The target was a DUF4440 domain-containing protein from a Deltaproteobacteria bacterium.

Target sequence: MHFRDKNLFVCVSAFAIIFSGCASNEPPDQQSELKTIIAKYNNAIVEAYKNQNFEYLTQVATEEELNKIGIIINSYRQSDQIMEAEIRKIDFREVKIDGDKAVVKTSEDWSYRWLNYKTGQEVEPPQDIHYELLYQVIKKDGKWLVDAVEEIKEGNKS

Starting minibinder sequence: MSIDVIRKGQRILNKIFKLVKNVSDDEEFDRLLEKIAEEIKEIKKSLNEKDRKIFKKILLEALDFIEGKVGSKKEKVRKIKKVVREIFKE

Folding the sequences together gives this model.
């Protein structure tokens, strides 16, 4: 009873979604929630690139973002290529929240290689790349979903 | 194969989806479409032949998808498709 009352009191006073099993700690803030969703999105996107399995993306991305990703991946697969990637590091540089919308900027280190879809053989060896990314995140039905991702071009001139 | 096609595709698709969804004024639509077209041309120039084909396919497949989803805006989507096809005309 006291355990349940403590959790209910804290959950009522916060913007964050109530975490099951959080008995002794303060609930995570909305920044922590957004970082968790982006981490889940990155795991889901790696799975989608490698195995063309979009099931996990449906849980962390809007339908519009899912469709954009699917179009990109399908275009590579039609050229007999899939990407196997590993995200080695994510640094969260900025989190801005405005009601049901958020913008998250990250610095990310990726390792990737290209495989032939039909043979599973490596077409290009592993390469490293650094990204500065911006995530547009929206809250729908009480749940944060990634709606757009794009590269930030700072200090570069073409 | 350049991973840049993924990020450049994301950037252009984000702009195209936003243009179709949010811009109802014909003059503003045409102005923004012209800016997007210039960006597509610059990306095309930076890509090798294989990556250009993938980039073109990403754009046209996205526009076909959007056209199937919109009711009264089909003509505007077709205008974007015409611009993209012209940029990649051989």
């Amino acid at each position: 009873m006291h355990f349940r009352d403590k959790n209910l009191f804290v959950c009522v006073s916060a913007f964050a979604i109530i975490f099951s099993g959080c008995a002794s700690n303060e609930p995570p803030d909305q920044q922590s929630e957004l970082k968790t969703i982006i981490a889940k999105y990155n795991n889901a996107i790696v799975e989608a690139y490698k195995n063309q399995n979009f099931e996990y993306l449906t849980q962390v991305a809007t339908e519009e973002e899912l469709n954009k990703i699917g179009i990109i991946i399908n275009s590579y697969r039609q050229s007999d290529q899939i990407m196997e990637a590993e995200i080695r590091k994510i640094d969260f540089r900025e989190v801005k929240i405005d009601g049901d919308k958020a913008v998250v900027k990250t610095s990310e280190d990726w390792s990737y290689r290209w495989l032939n879809y039909k043979t599973g053989q490596e077409v290009e060896p592993p390469q490293d790349i650094h990204y500065e990314l911006l995530y547009q995140v929206i809250k729908k039905d009480g749940k944060w979903l990634v709606d757009a991702v794009e590269e930030i071009k700072e200090g570069n001139k073409s | 194969m350049s991973i840049d096609v993924i990020r450049k595709g994301q950037r252009i698709l984000n702009k195209i989806f936003k243009l179709v969804k949010n811009v109802s004024d014909d003059e503003e639509f045409d102005r923004l479409l012209e800016k997007i077209a210039e960006e597509i041309k610059e990306i095309k120039k930076s890509l090798n032949e294989k990556d250009r084909k993938i980039f073109k396919k990403i754009l046209l497949e996205a526009l076909d998808f959007i056209e199937g989803k919109v009711g009264s805006k089909k003509e505007k989507v077709r205008k974007i498709k015409k611009v993209v096809r012209e940029i990649f005309k051989e």

All structures and binding outcomes below came from computational prediction, not from measurement.

The first variant changed Leu13 to Glu and Phe17 to Tyr in the binder's first helix. Predicted affinity declined sharply from that of the parent sequence, which was retained. Leu13 had rested against target Lys68 and Ile72, and Phe17 against target Glu64 and Lys68. The variant could not be placed reliably on the target. A charge beside Ile72 may have been costly, although the added hydroxyl at position 17 could also have contributed.

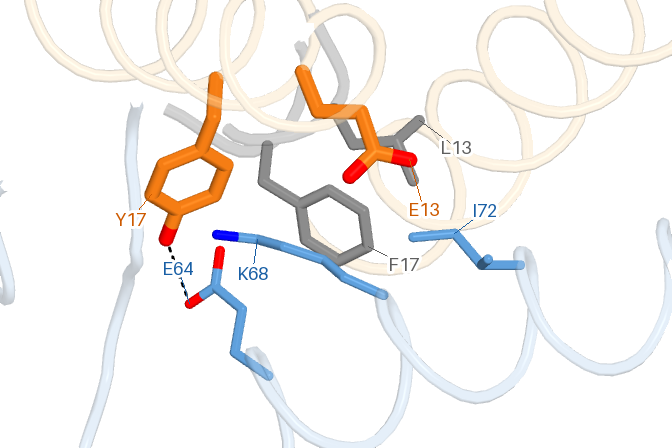
Binder mutations Leu13 to Glu and Phe17 to Tyr near target Glu64, Lys68 and Ile72, with old side chains in gray, new ones in orange and target residues in blue. Each close-up shows one of several predicted models, with close polar atoms joined by dashes; the description keeps to bonds found in a majority of the models.

Mutating Val5 to Leu, Ile6 to Pro and Leu13 to Met, all in the first helix, gave a probable improvement on the target, and this variant became the parent sequence. Position 5 still only grazed target Tyr76. Ile6 had contacted target Tyr49, Ile72, Tyr76, Met83 and Trp114, whereas Pro6 kept only Tyr76. The flexible, nonpolar Met13 added target Ile71 to Lys68 and Ile72.

Elsewhere, binder Ile3 reached target Trp114 and Gln127, and binder Gln10 formed a hydrogen bond with target Glu65. Binder Ser2 lost its backbone hydrogen bond to target Tyr76, and binder Ala62 drew away from target Ile71. Proline suits the start of a helix and may have repositioned the N-terminus, but no mutation could be credited individually.

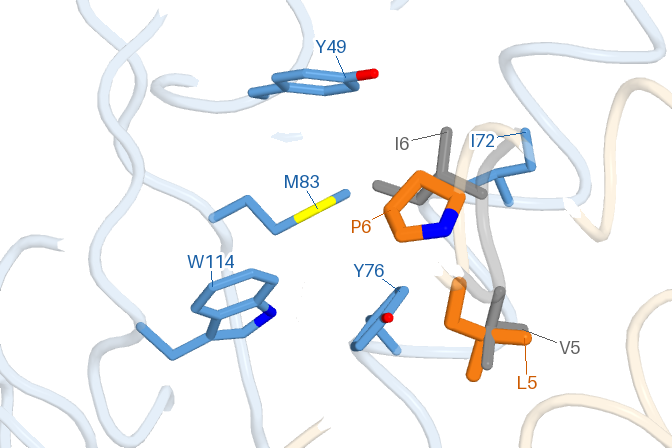
Ile6 to Pro and Val5 to Leu, with target Tyr49, Ile72, Tyr76, Met83 and Trp114.

Predicted binding deteriorated greatly after Phe17 to Lys, Lys21 to Asn and Lys69 to His. In the parent sequence, Lys21 in the first helix and Lys69 in the third formed salt bridges with target Glu64 and Glu63, respectively. No dependable complex emerged for the variant. Removing those positive charges, while replacing a ring with a charge beside target Lys68, plausibly spoiled the match.

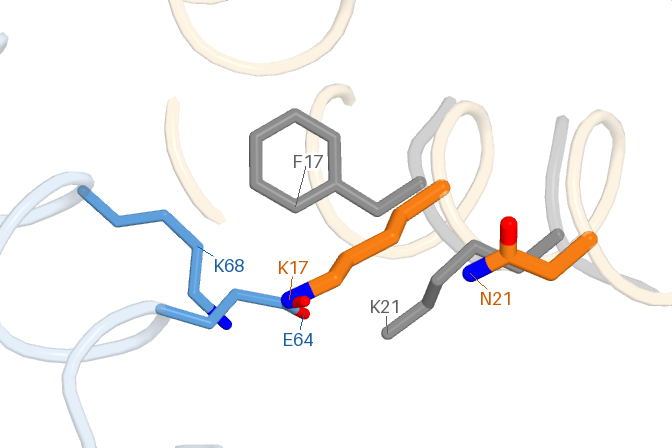
Phe17 to Lys and Lys21 to Asn, overlaid on the parent's pose near target Glu64 and Lys68.

When Leu5 to Phe and Phe65 to Gln were compared with the parent sequence, the predicted advantage lay heavily with the parent. Leu5 had been marginal to the interface, while Phe65 in the third helix lay against target Glu64 and Asn67. The variant's binding mode was uncertain. Glutamine may have been a poor substitute for the broad ring covering this part of the target helix.

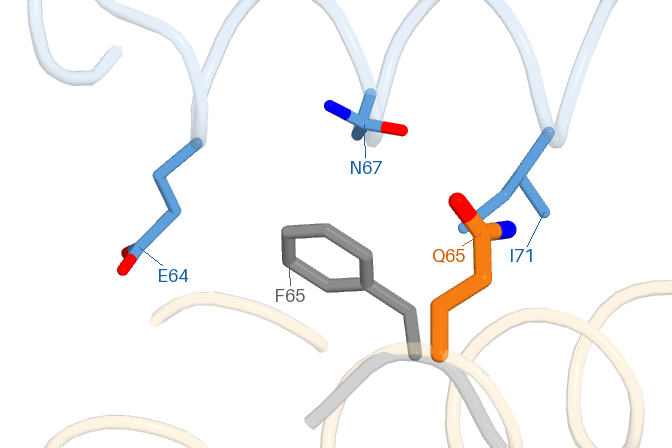
Phe65 to Gln, overlaid on the parent's pose near target Glu64, Asn67 and Ile71.

With Gln10 to Phe, Lys21 to His and Glu61 to Met, computed affinity fell far below that of the parent sequence. Phe10 contacted target Lys68, Ile69 and Ile72 but gave up the hydrogen bond to Glu65. His21 found no stable partner in place of target Glu64, and position 61 in the third helix shifted from target Ile71 to Asn74 and Ser75. The salt bridge from binder Lys69 to target Glu63 also disappeared, as did the contacts of binder Ile3 with target Trp114 and binder Ile58 with target Ile71. The new nonpolar contacts apparently did not repay these losses.

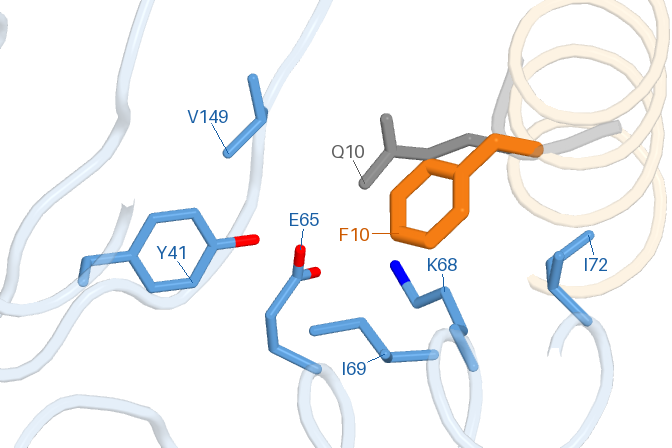
Gln10 to Phe, with target Glu65, Lys68, Ile69 and Ile72.

Lys50 to Val and Ile58 to Tyr, both in the third helix, produced a probable severe impairment. Lys50 had only brushed target Gln81, but Ile58 was seated against target Ile71, Ile72 and Ser75. The modelling did not settle on a complex, possibly because tyrosine was too large for this close approach between helices.

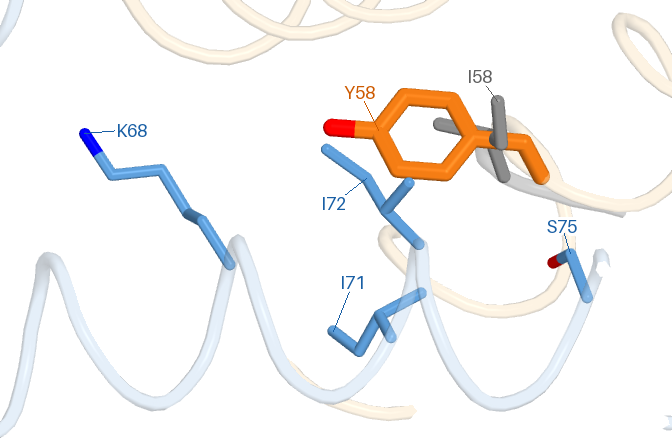
Ile58 to Tyr, with target Ile71, Ile72 and Ser75.

After Arg7 to Lys, Lys50 to Ala and Ile54 to Leu, modelled binding was much weaker. Arg7 in the first helix had leaned on target Tyr131, Lys50 was peripheral, and Ile54 in the third helix had met target Ser75, Tyr76 and Ser79. The variant had no trustworthy placement, and the earlier contacts did not explain so large a response to mostly conservative mutations.

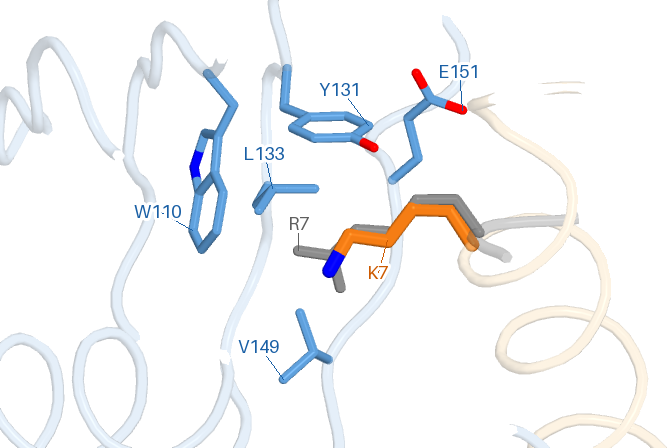
Arg7 to Lys, with target Tyr131, Leu133, Val149 and Glu151.

Arg11 to Gln with Ile54 to Tyr left the parent sequence far ahead in predicted binding. Arg11, in the first helix, had formed a salt bridge with target Glu151 while lying near the like-charged Lys153. Gln11 instead hydrogen-bonded to the backbone of target Val149 and Glu151 and contacted Glu150 and Glu151. Tyr54 kept target Tyr76 and Ser79 but lost Ser75. Binder Met1 and Asp4 also gained interactions, so the contacts explained the decline only partly; the missing salt bridge and altered fit at position 54 were both candidates.

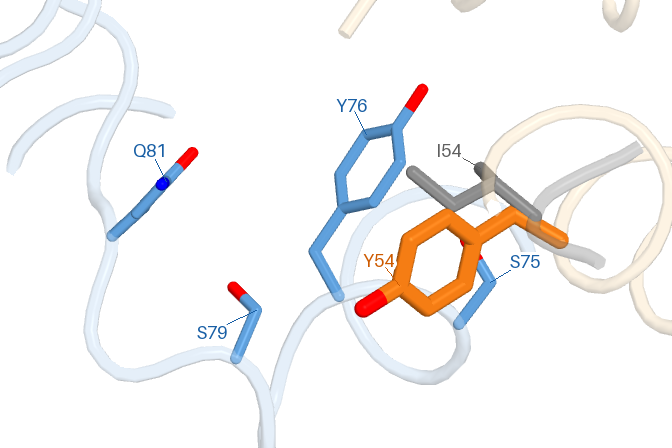
Ile54 to Tyr, with target Ser75, Tyr76, Ser79 and Gln81.

Expected affinity dropped steeply with Pro6 to Arg and Lys69 to Asn, and the variant's position on the target was unresolved. Pro6 had sat against target Tyr76, in a largely nonpolar region that would probably accommodate a long, charged side chain poorly. Asn69 also lacked the charge that had paired with target Glu63.

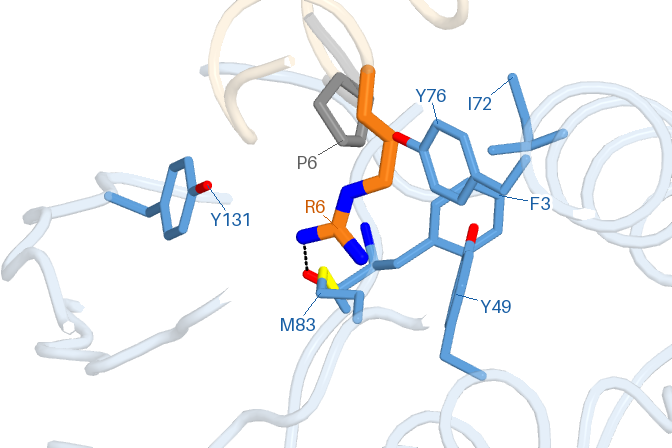
Pro6 to Arg, with target Tyr49, Ile72, Tyr76 and Met83.

Phe17 to Leu and Ala62 to Gly amounted to a probable large impairment. Where Phe17 had covered target Glu64 and Lys68, Leu17 scarcely reached Glu64. Position 62 remained at the fringe of target Ile71. Binder Pro6 gained target Ile72, and binder Phe65 gained target Ile71 while binder Ile58 lost it. Leucine seemed unable to replace the ring's reach, although glycine could also have destabilized the third helix.

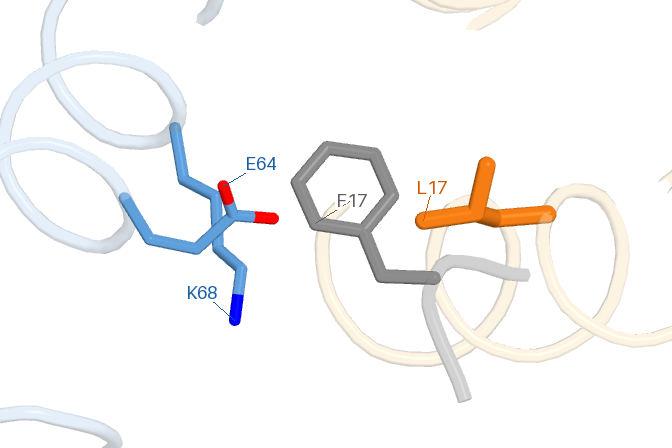
Phe17 to Leu, with target Glu64 and Lys68.

Binding was predicted to deteriorate greatly after Asp4 to Met, Arg11 to Glu and Glu61 to Asp. Position 4, in the N-terminal loop, left target Ile129 for Trp114 and a backbone hydrogen bond with Tyr76. Glu11 turned the salt bridge with target Glu151 into a like-charge encounter, and the shorter Asp61 only skimmed target Ile71 and Asn74. Binder Gln10 gained a hydrogen bond to target Tyr41, but binder Ile3 lost target Gln127 and Ile129. Repulsion and a displaced loop were both plausible causes.

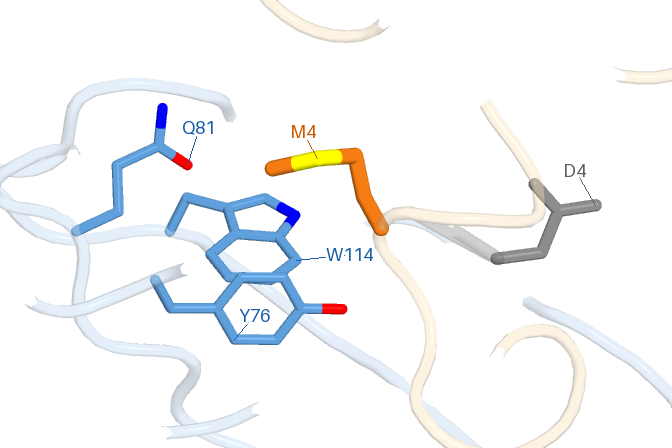
Asp4 to Met, with the parent binder overlaid on the new pose near target Tyr76, Gln81 and Trp114.

For Met13 to Trp and Glu61 to Trp, the computed comparison strongly favored the parent sequence. Both original side chains had contacted target Ile71, with Met13 also meeting Lys68 and Ile72. No credible arrangement was obtained for the variant, suggesting that these bulky rings may have crowded the same stretch of target helix.

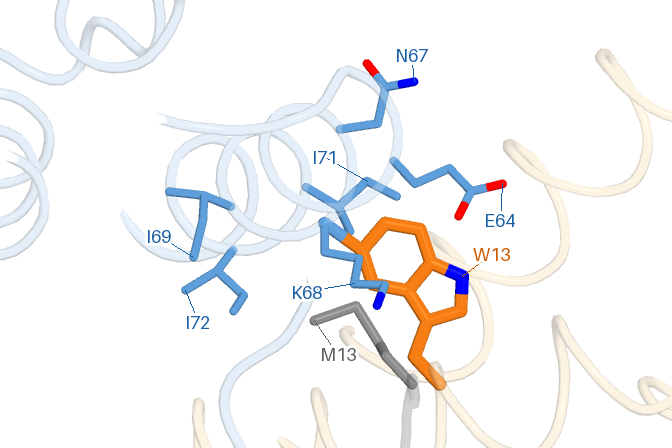
Met13 to Trp, with target Lys68, Ile71 and Ile72.

Asn14 to Asp, Phe17 to Met and Lys18 to Arg, all in the first helix, brought a large decline in predicted affinity and left the binding mode in doubt. Asn14 had hydrogen-bonded to target Lys68 and the backbone of Val149, and Lys18 had formed a salt bridge with target Glu150. Arginine preserved that charge, but aspartate lacked the amide's hydrogen-bond donor and methionine lacked the ring that had covered target Glu64 and Lys68. Either loss could have mattered.

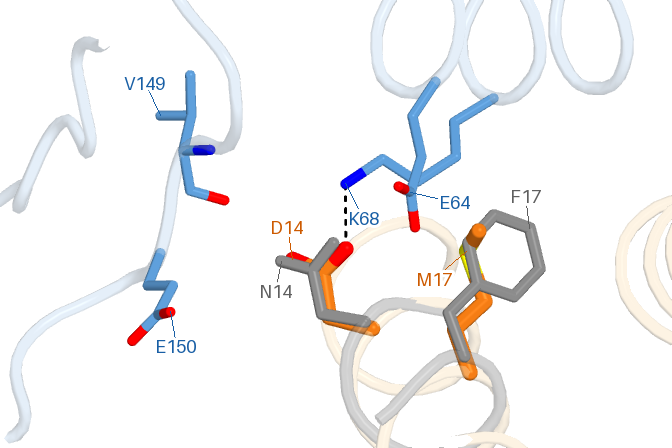
Asn14 to Asp and Phe17 to Met, with target Glu64, Lys68, Val149 and Glu150.

Gln10 to Glu and Lys18 to Arg gave a probable impairment. Arg18 maintained the salt bridge with target Glu150. Glu10 contacted target Val149 and hydrogen-bonded to its backbone, but now placed a negative charge near its former partner, Glu65. Binder Leu5 and Pro6 settled against target Tyr76 and Ile72, respectively, while binder Ile3 lost target Trp114 and Ile129. As with Phe10, losing the hydrogen bond to Glu65 may have contributed.

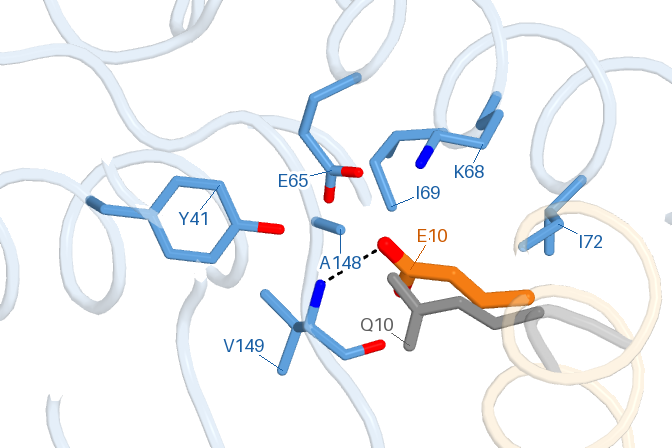
Gln10 to Glu, with target Tyr41, Glu65, Lys68 and Val149.

Predicted binding improved after Met1 to Asn and Arg7 to Met, and both mutations were carried forward. Asn1 kept the contacts with target Trp114 and Glu124, adding a hydrogen bond to Gln81 and a backbone hydrogen bond to Glu124. Arg7 had contacted only target Tyr131, whereas Met7 also reached Leu133, Val149 and Glu151. Binder Ile3 gained target Asp128. An uncharged side chain probably suited this largely nonpolar strand surface better than arginine or lysine, though its effect was not separated from that of Asn1.

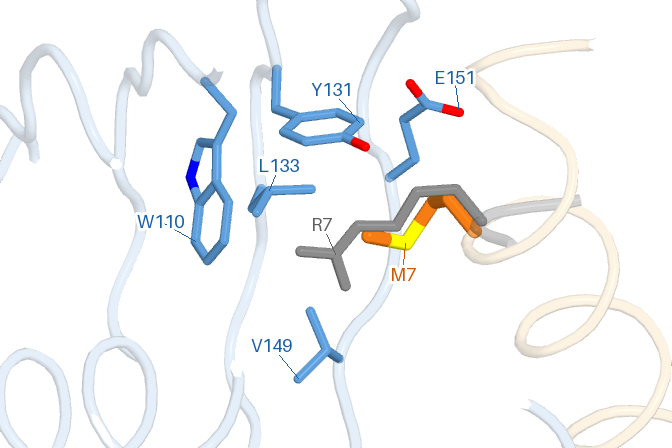
Arg7 to Met, with target Tyr131, Leu133, Val149 and Glu151.

This variant was the best overall, with a confidently modelled interface and predicted binding far better than that of the starting design. It carried Met1 to Asn, Val5 to Leu, Ile6 to Pro, Arg7 to Met and Leu13 to Met.

Final sequence: NSIDLPMKGQRIMNKIFKLVKNVSDDEEFDRLLEKIAEEIKEIKKSLNEKDRKIFKKILLEALDFIEGKVGSKKEKVRKIKKVVREIFKE

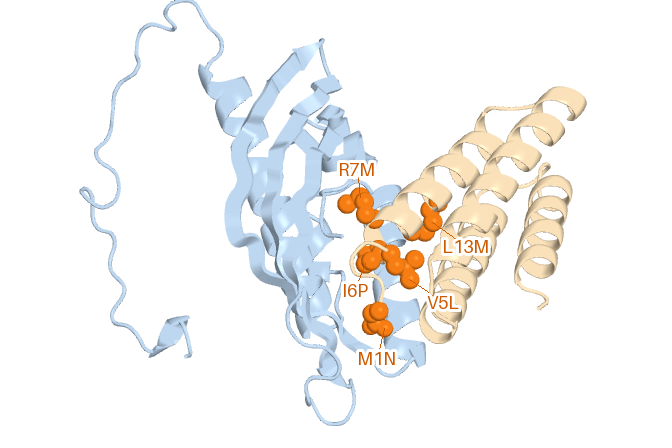
The final complex, with the target in pale blue, the binder in pale orange and side chains that differ from the start as orange spheres.

Taken together, the predictions favored a binder that covered the target helix from Glu63 to Ser79 and reached the neighboring strands with its N-terminus. Along the target helix, they favored moderately sized nonpolar side chains at binder positions 13, 54 and 58, proline at 6 against Tyr76 and Met83, and phenylalanine at 17 and 65. On the strands, they favored binder Ile3 against target Tyr112 and Ile129, and Met7 against target Tyr131, Leu133 and Val149.

The preferred polar contacts came from binder amides, with Asn1 bonding to target Gln81, Gln10 to Glu65, and Asn14 to Lys68 and the Val149 backbone. Binder Lys21 and Lys69 complemented target Glu64 and Glu63, and binder Glu61 reached target Ile71, Asn74 and Gln78. The predictions disfavored variants with new aromatic rings at positions 10, 13, 54, 58 or 61, acids at 10, 11, 13 or 14, arginine at 6, or any tested replacement of Phe17, Lys21 or Lys69. Because every variant combined mutations, these preferences for individual positions remained inferences.